The target is a DUF302 domain-containing protein from Planotetraspora, and the sequence used may be just one domain of it. The site is a mostly helical surface of mixed hydrophobic and charged side chains, bordered by a loop near the C-terminus.

Target sequence: MSDLEKRISAYGHAETVRRLEQEIGSRGATIYGRVDHAANAVSAGMRMPPTVVLIFGNPRGGTLIMQSAPAAAYDLPLRVLVREAGPEVLVEYRRPELLAAAFGLTAEAVAPLHVIDEIVLAATAPPSPEGRD

Starting minibinder, 88 residues: MRREGLTPEERREERREQRRKAFRYFIRFMRFAVRQEADREIVIAYLRDTYLRRYPRLVRRLVRYFRKERRTARDKAEILRLLDEEER

Folding the sequences together gives this model.
């Protein structure tokens, strides 16, 4: 069905989005855009659960990749989806390996895109029960 | 069923593993950049903006390589050996 990596967040939807934005910024990446599908649904007179896509990346790393495979620009920069699904908040994103396969890139060429794994893990992990980090 | 959270020690180990993974991904991308003969101005800017604070010694060595007006096959082999050593 989906080739998205999926993680259940320890936090509510708004807080998960805020934490993702913080982790993206702390690693020097740029947030290029935000799509709020639930807000868009309301503007059309409809409803859906909270659903946000963050669009982000490192323009220098991205340029190096796209110089090697220009068509990869179709699938860059990275996107992360945050959505409510019943009682859960899910964070989903496409694995860098799938981008590599789609555009004939090596694992080494897409290696910096794995920063999304770290960002998502950090944004969704519960707080330490016994101390500070 | 509830999952138990990580202990402080387990959280510290998780962060260490994350840092090791990030470093390995950095090394792999630099190997790609060397092998592709990537644009030197873009690579140098990328290194300085993104990694200099995290890996200052390695970044300075990589910048020296990419700044060379002529990069010989020996220069390339040497930097690739360095990257291999750092990945271990």
């Amino acid at each position: 069905m989906s080739d998205l990596e999926k993680r259940i967040s320890a936090y509510g939807h708004a807080e998960t989005v805020r934490r993702l934005e913080q982790e993206i910024g702390s690693r020097g990446a740029t947030i290029y855009g935000r799509v709020d599908h639930a807000a868009n649904a309301v503007s059309a007179g409809m409803r859906m659960p909270p659903t946000v896509v963050l669009i982000f990346g490192n323009p220098r790393g991205g340029t190096l990749i796209m110089q090697s495979a220009p068509a990869a620009a179709y699938d860059l920069p990275l996107r992360v989806l945050v959505r409510e699904a019943g009682p859960e908040v899910l964070v989903e994103y496409r694995r860098p390996e799938l981008l590599a396969a789609a555009f004939g890139l090596t694992a080494e060429a897409v290696a910096p895109l794995h920063v999304i794994d770290e960002i998502v893990l950090a944004a969704t992990a519960p707080p330490s029960p016994e101390g500070r980090d | 069923m509830r999952r138990e959270g990580l202990t402080p020690e387990e959280r510290r180990e998780e962060r260490r593993e994350q840092r090791r993974k990030a470093f390995r991904y950095f090394i792999r991308f630099m190997r790609f950049a060397v092998r592709q003969e990537a644009d030197r101005e873009i690579v140098i800017a990328y290194l300085r903006d993104t990694y200099l604070r995290r890996y200052p010694r390695l970044v300075r060595r990589l910048v020296r390589y990419f700044r060379k007006e002529r990069r010989t096959a020996r220069d390339k082999a040497e930097i690739l050996r360095l990257l291999d050593e750092e990945e271990r």

All structures and effects described here come from computational prediction rather than measurement, and real binding may differ. Each trial is built from and compared with the parent sequence, the best design up to that point.

Trial 1 is L6E+P8E. Binder Leu6, in a loop, has no lasting contact with the target, and Pro8, in the first helix, only grazes target Glu130. Think of the pair as neutral for predicted binding, leaving the parent sequence unchanged. Glu6 stays clear, Glu8 brushes target Pro129, and binder Tyr25 loses its hydrogen bond to target His114. Both swaps are probably too peripheral to matter much.

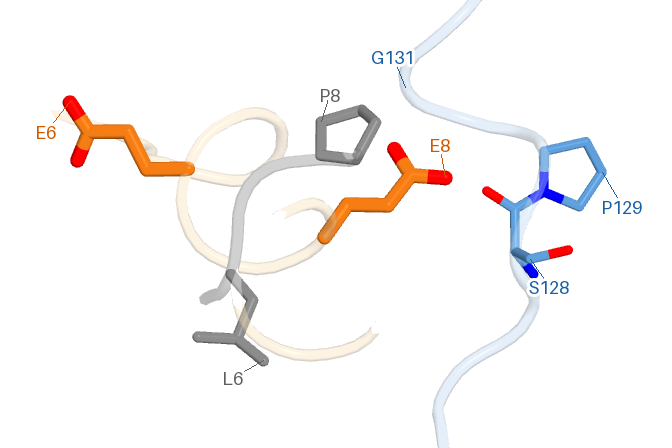
L6E+P8E near target Ser128, Pro129 and Gly131, with the old binder overlaid on the new pose; old side chains are gray, new ones orange and target residues blue. The close-ups each come from a single predicted structure, whose polar contacts are dashed; the text follows the consensus of the predictions, so the two can differ.

Trial 2 is F29Y+R31V, both in the first helix. Binder Phe29 sits against target Leu64, Ile65, Ala109 and Pro112, while Arg31 forms a salt bridge with target Glu108. The variant is predicted to be a far weaker binder and is dropped. It cannot be placed reliably on the target. A hydroxyl in a hydrophobic patch and the removal of a positive charge are both plausible causes.

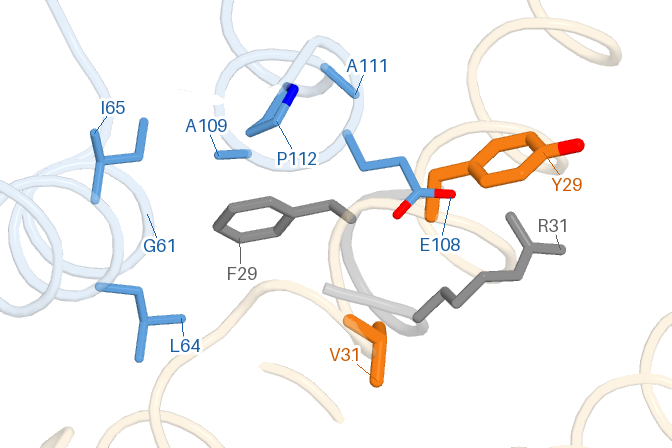
F29Y+R31V overlaid on the parent's pose, by target Leu64, Ile65, Glu108 and Pro112.

Trial 3 is Q18M+R28D, also in the first helix. Binder Gln18 rests on target Leu121, and Arg28 on target Glu108. Together the swaps improve predicted binding, and the variant becomes the parent sequence. Met18 spans target Asp117, Glu118 and Leu121, while binder Arg11 and Ala22 pick up target Pro126 and Glu118, respectively. Asp28 puts a like charge beside Glu108, and binder Arg31 loses its salt bridge. The flexible, nonpolar methionine is the likelier source of the gain, though neither swap is tested alone.

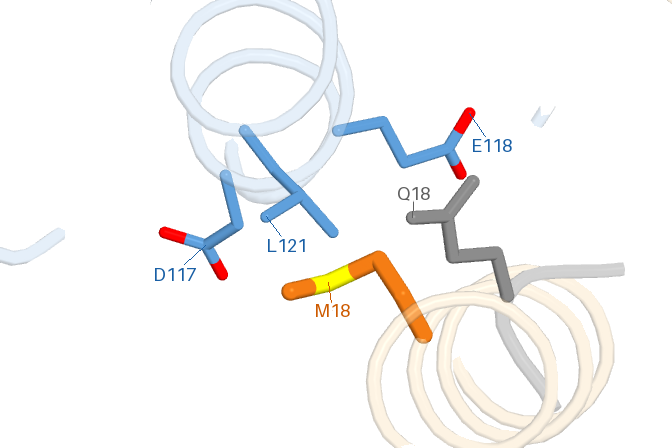
Q18M with target Asp117, Glu118 and Leu121.

Trial 4 is F29W+R40K. Binder Phe29 covers the target's hydrophobic patch around Leu64, and Arg40, in the second helix, does not engage the target. The pair seems to hurt modelled binding and is not kept. Lys40 remains unengaged. Trp29 keeps target Leu64, Ala109 and Pro112 but misses Ile65, and binder Phe32 slips off target Ser68. The larger ring may fit awkwardly among these particular neighbours.

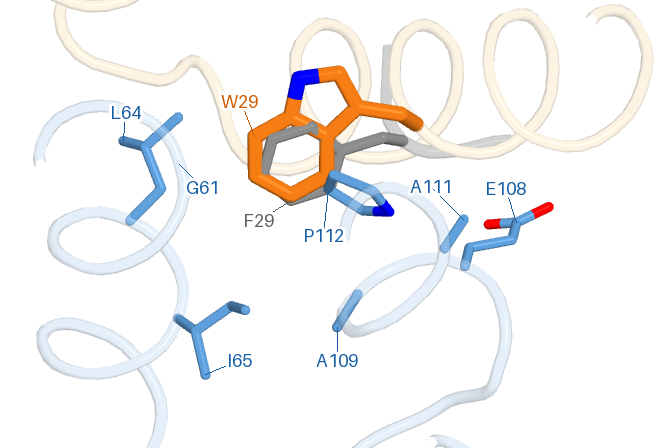
F29W with target Leu64, Ile65, Ala109 and Pro112.

Trial 5 is R31Q+D39G. Binder Arg31 leans on target Glu108, and Asp39, in the loop between the first two helices, skims target Gln67. As far as predicted binding goes, the pair is highly detrimental and is discarded. No dependable complex emerges. Glutamine removes a positive charge near Glu108 and glycine may loosen the loop, but their effects cannot be separated.

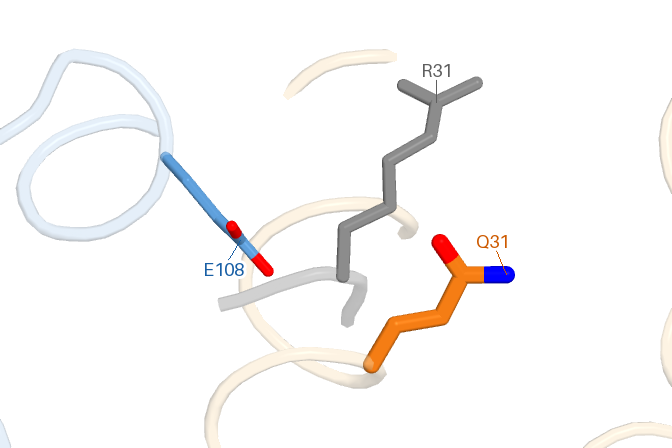
R31Q with target Glu108.

Trial 6 is F32N+I42Y. Binder Phe32, in the first helix, lies over target Ser68, Glu108 and Ala109, and Ile42, in the second, meets target Arg60 and Leu64. The variant is expected to bind much worse, so the parent sequence stands. Its position on the target is uncertain. Small, polar asparagine probably cannot replace the ring's broad surface, and tyrosine may crowd the second helix against the target.

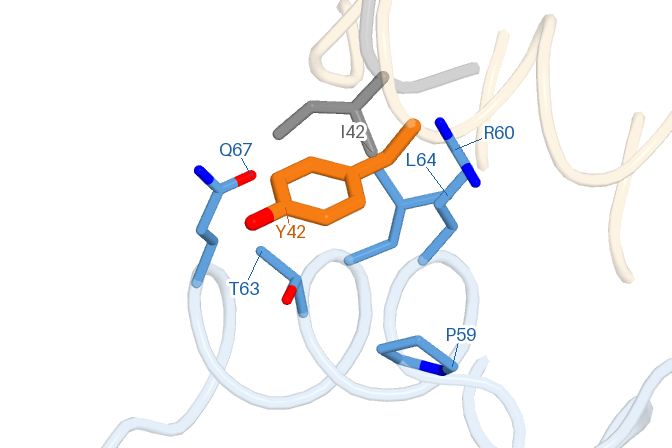
I42Y overlaid on the parent's pose, by target Arg60, Thr63, Leu64 and Gln67.

Trial 7 is F29I+R35K. Binder Phe29 fills the hydrophobic patch, and Arg35, late in the first helix, forms a salt bridge with target Glu108. Think of this as a large downgrade to predicted binding, and it is set aside. The prediction settles on no trustworthy arrangement. Lysine preserves the charge, so suspicion falls more on isoleucine, which is hydrophobic but lacks a ring's reach and flat face.

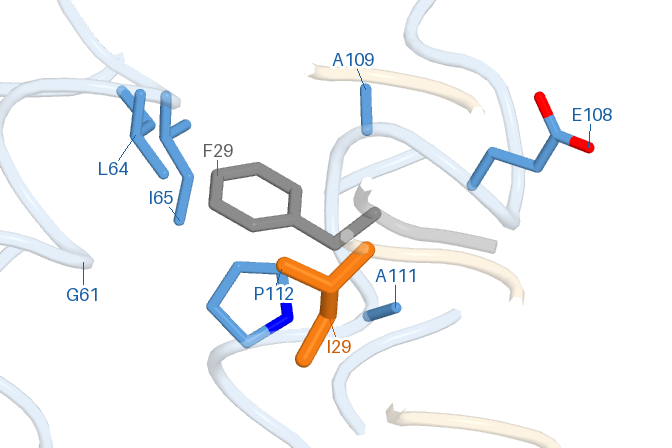
F29I with target Leu64, Ile65, Ala109 and Pro112.

Trial 8 is D28R+F29H. Binder Asp28 sits by the similarly charged target Glu108, and Phe29 touches target Leu64, Ile65, Ala109 and Pro112. The variant is by far the weaker binder in the prediction and is rejected. Arg28 still meets Glu108, and binder Arg31 regains its salt bridge, but His29 holds only Pro112. A smaller, polar ring appears to serve this patch poorly, even with better charge matching next door.

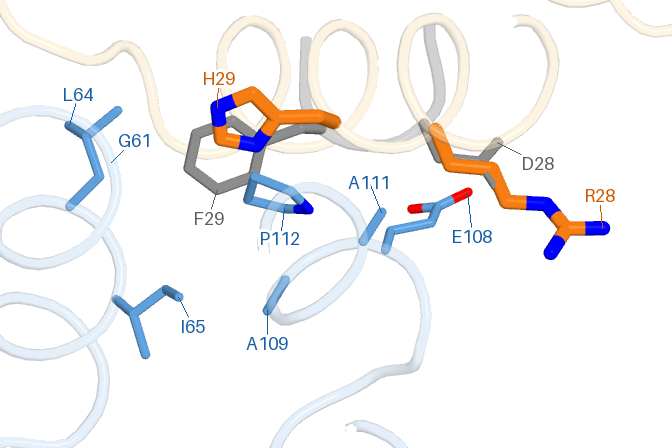
D28R+F29H with target Leu64, Ile65, Glu108 and Pro112.

Trial 9 is D28A+F32I. Binder Asp28 and Phe32 both touch target Glu108, and Phe32 also reaches target Ser68 and Ala109. These swaps make computed binding much worse and are not adopted. Ala28 stays against Glu108, but Ile32 falls short of Ser68. Binder Phe29 loses target Ile65, and binder Arg31 and Arg35 both let go of Glu108. The ring at position 32 may help seat this whole stretch of helix.

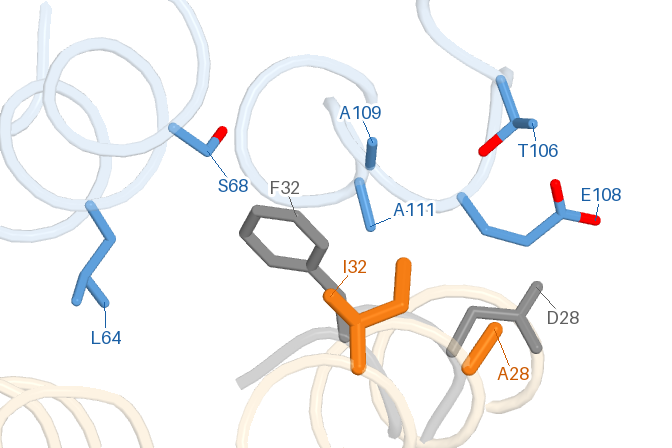
D28A+F32I with target Ser68, Glu108 and Ala109.

Trial 10 is R15Y+Y25S, both in the first helix. Binder Arg15 hydrogen-bonds to target Ser128, while Tyr25 lies against target Ala111 and His114 and hydrogen-bonds to the latter. The pair looks harmful to predicted binding and goes no further. Tyr15 finds no stable partner, and Ser25 retains only Ala111. Serine is presumably too short to reach His114, though either loss could account for the decline.

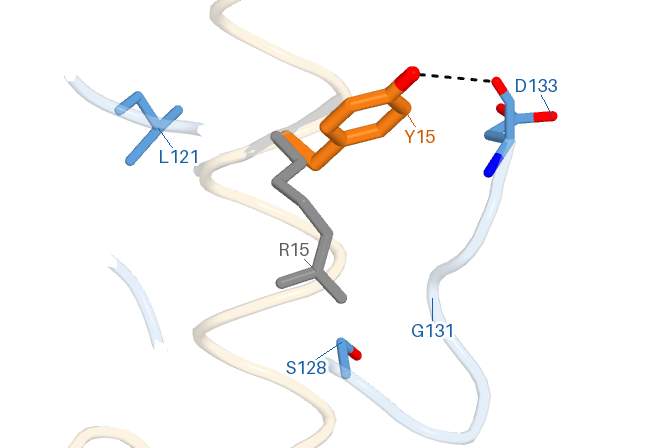
R15Y with target Leu121, Ser128 and Asp133.

Trial 11 is F29W+A33I. Binder Phe29 occupies the hydrophobic patch, and Ala33, one helical turn along, has no regular target contact. For predicted binding the pair is highly beneficial, and this variant becomes the parent sequence. Trp29 keeps all of phenylalanine's partners and adds target Gly61, while Ile33 reaches target Leu64. In the binder's second helix, Ile42 and Val43 leave Leu64, and Asp49 closes in on target Arg60 as Ala45 withdraws. Since tryptophan fared worse alongside Ala33 in trial 4, isoleucine may supply the neighbouring bulk that seats the larger ring.

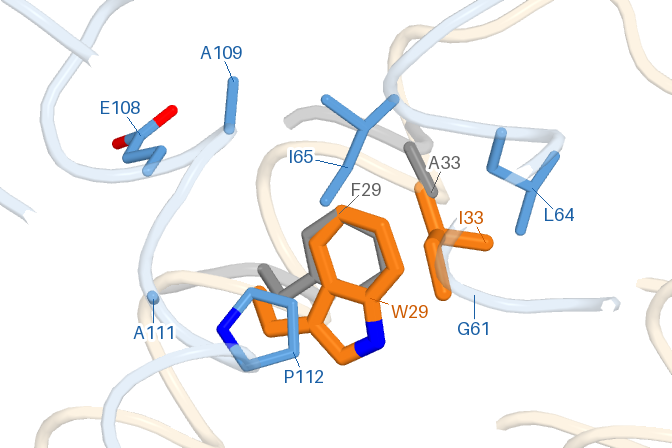
F29W+A33I with target Gly61, Leu64, Ile65, Ala109 and Pro112.

Trial 12 is D28R+W29F, restoring both starting residues. Binder Asp28 adjoins target Glu108, and Trp29 stretches from target Gly61 to Pro112. The variant is modelled to bind far worse and is dropped. Arg28 touches Glu108 and the salt bridge from binder Arg31 returns, but Phe29 misses Gly61 and binder Asp49 sits less snugly against target Arg60. This suggests that Ile33 needs the larger ring beside it, although the arginine could contribute.

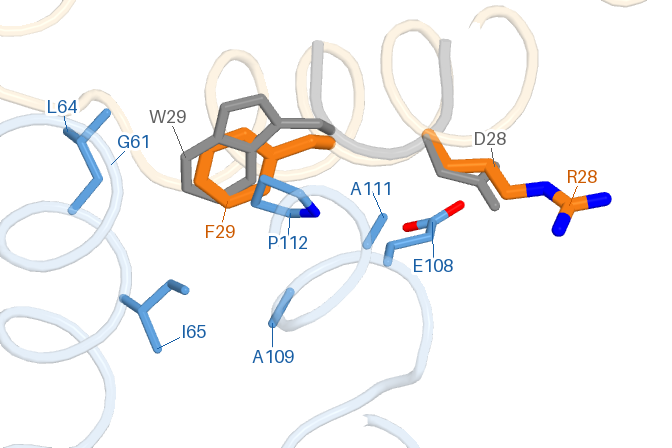
D28R+W29F with target Gly61, Leu64, Glu108 and Pro112.

Trial 13 is Q36T+D49E. Binder Gln36, in the loop, makes no consistent target contact, and Asp49, in the second helix, rests against target Arg60 in a salt bridge. Think of these swaps as neutral in the prediction, so the parent sequence stays. Thr36 grazes target Leu64, and Glu49 preserves the bridge, suggesting that either acid serves. Binder Trp29 loses target Gly61 and Ile33 loses Leu64 at no evident cost, so those contacts alone do not explain trial 11.

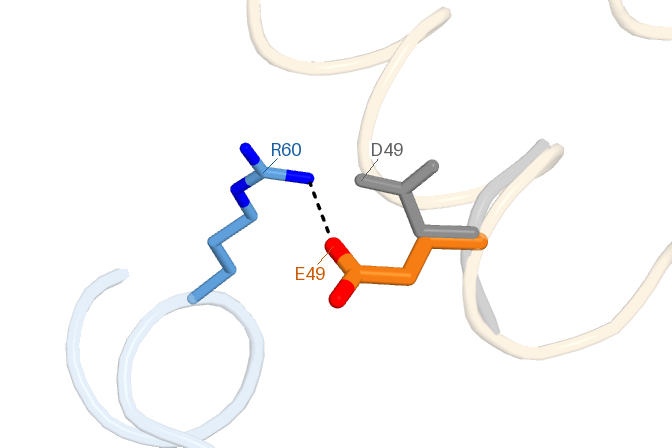
D49E with target Arg60.

Trial 14 is R16K+F32V. Binder Arg16, in the first helix, is not part of the interface, while Phe32 covers target Ser68, Glu108 and Ala109. The variant is predicted to be much the weaker binder and is discarded. Lys16 also stays out of contact, and Val32 retains only Glu108. Binder Arg31 and Arg35 again release Glu108, as in trial 9. Valine's small size is the likely cause.

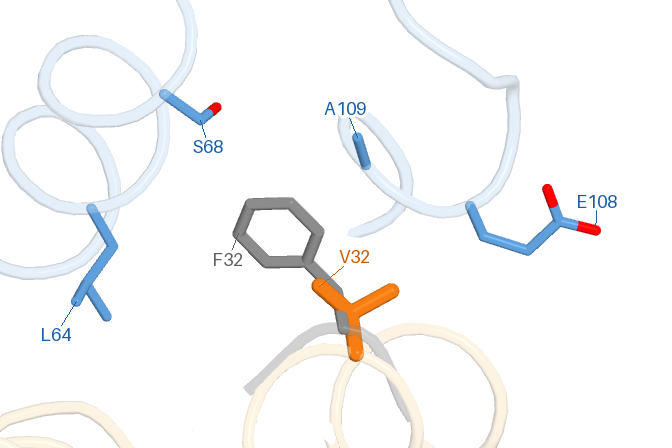
F32V with target Ser68, Glu108 and Ala109.

Trial 15 is F32L+T50I. Binder Phe32 spans target Ser68, Glu108 and Ala109, and Thr50, in the second helix, lightly touches target Asn58. The swaps make expected binding far worse and are not kept. Ile50 settles against target Gly28 and Asn58, but Leu32 misses Ser68, and binder Tyr25 loses its hydrogen bond to target His114. Like isoleucine and valine, leucine seems unable to match the ring's span, though Ile50 may share the blame.

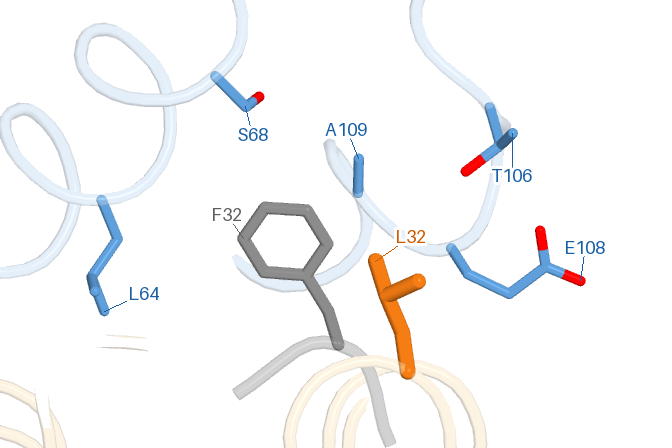
F32L with target Ser68, Glu108 and Ala109.

Trial 16 is M18L+W29F. Binder Met18 lies along target Asp117, Glu118 and Leu121, and Trp29 covers the hydrophobic patch out to target Gly61. The pair seems to hurt computed binding badly and is rejected. Leu18 no longer reaches Glu118, Phe29 misses Gly61, and the second helix's contacts shift as in trial 12. The shared W29F is the simplest explanation for both results, although it is never tested alone.

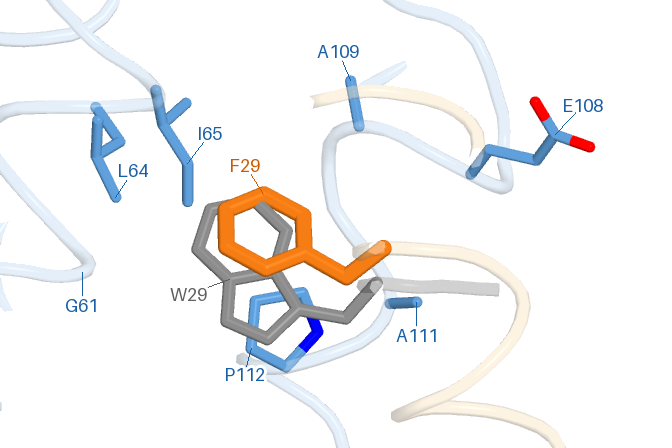
W29F with target Gly61, Leu64, Ile65 and Pro112.

Trial 17 is Y25E+A45F. Binder Tyr25 meets target Ala111 and hydrogen-bonds to target His114, and Ala45, in the second helix, just brushes target Arg60. In the prediction the pair is severely detrimental, and the parent sequence is retained. No convincing bound structure is found. Glutamate trades an aromatic surface for a charge on an already acidic stretch of the target, and phenylalanine may be too bulky beside Arg60.

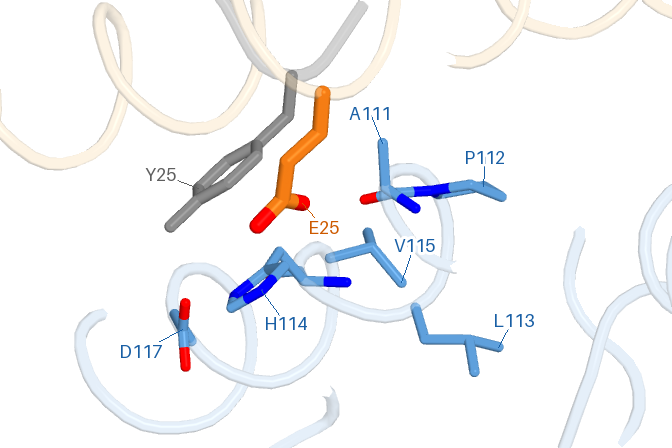
Y25E overlaid on the parent's pose, by target Ala111, His114 and Asp117.

The best design overall comes from trial 11 and carries Q18M+R28D+F29W+A33I. It is predicted to bind far better than the start, with a confidently modelled interface.

Final sequence: MRREGLTPEERREERREMRRKAFRYFIDWMRFIVRQEADREIVIAYLRDTYLRRYPRLVRRLVRYFRKERRTARDKAEILRLLDEEER

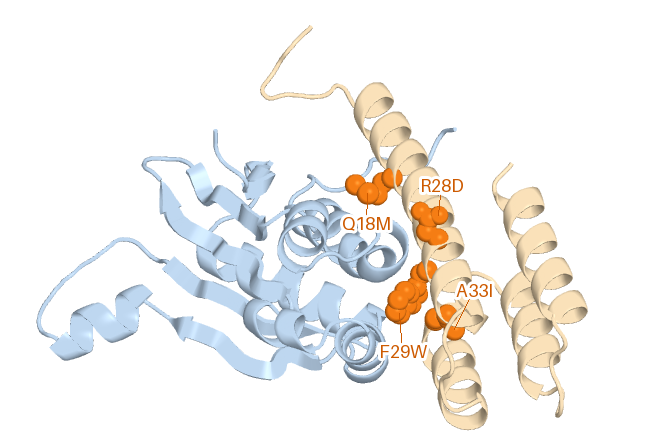
The final complex, with the target pale blue, the binder pale orange and side chains that differ from the start as orange spheres.

The predictions favor large aromatic side chains along the binder's first helix. The target's patch of Gly61, Leu64, Ile65, Ala109 and Pro112 is best served by tryptophan at binder position 29 together with isoleucine at 33. Binder Phe32 spans target Ser68, Glu108 and Ala109, and binder Tyr25 covers target Ala111 and His114. A long, flexible, nonpolar residue such as methionine at binder position 18 appears to suit the surface around target Glu118 and Leu121.

Around this core, the favored designs keep binder Arg31 and Arg35 near target Glu108, Arg15 toward the target's C-terminal loop, and an acid at 49 opposite target Arg60. Binder Tyr46 lies against target Arg60, Gly61 and Leu64, and binder Glu14 and Arg54 form salt bridges with target Arg7 and Glu118, respectively, though these three binder positions are never varied. Binder Asp28 is tolerated beside Glu108 without being shown to help.

The predictions argue against smaller or more polar replacements for the rings at binder positions 25, 29 and 32, against removing the charge at 31, and against separating Trp29 from Ile33. Because every trial changes two residues, these preferences are inferences, best supported at positions 29 and 32, where the pattern repeats.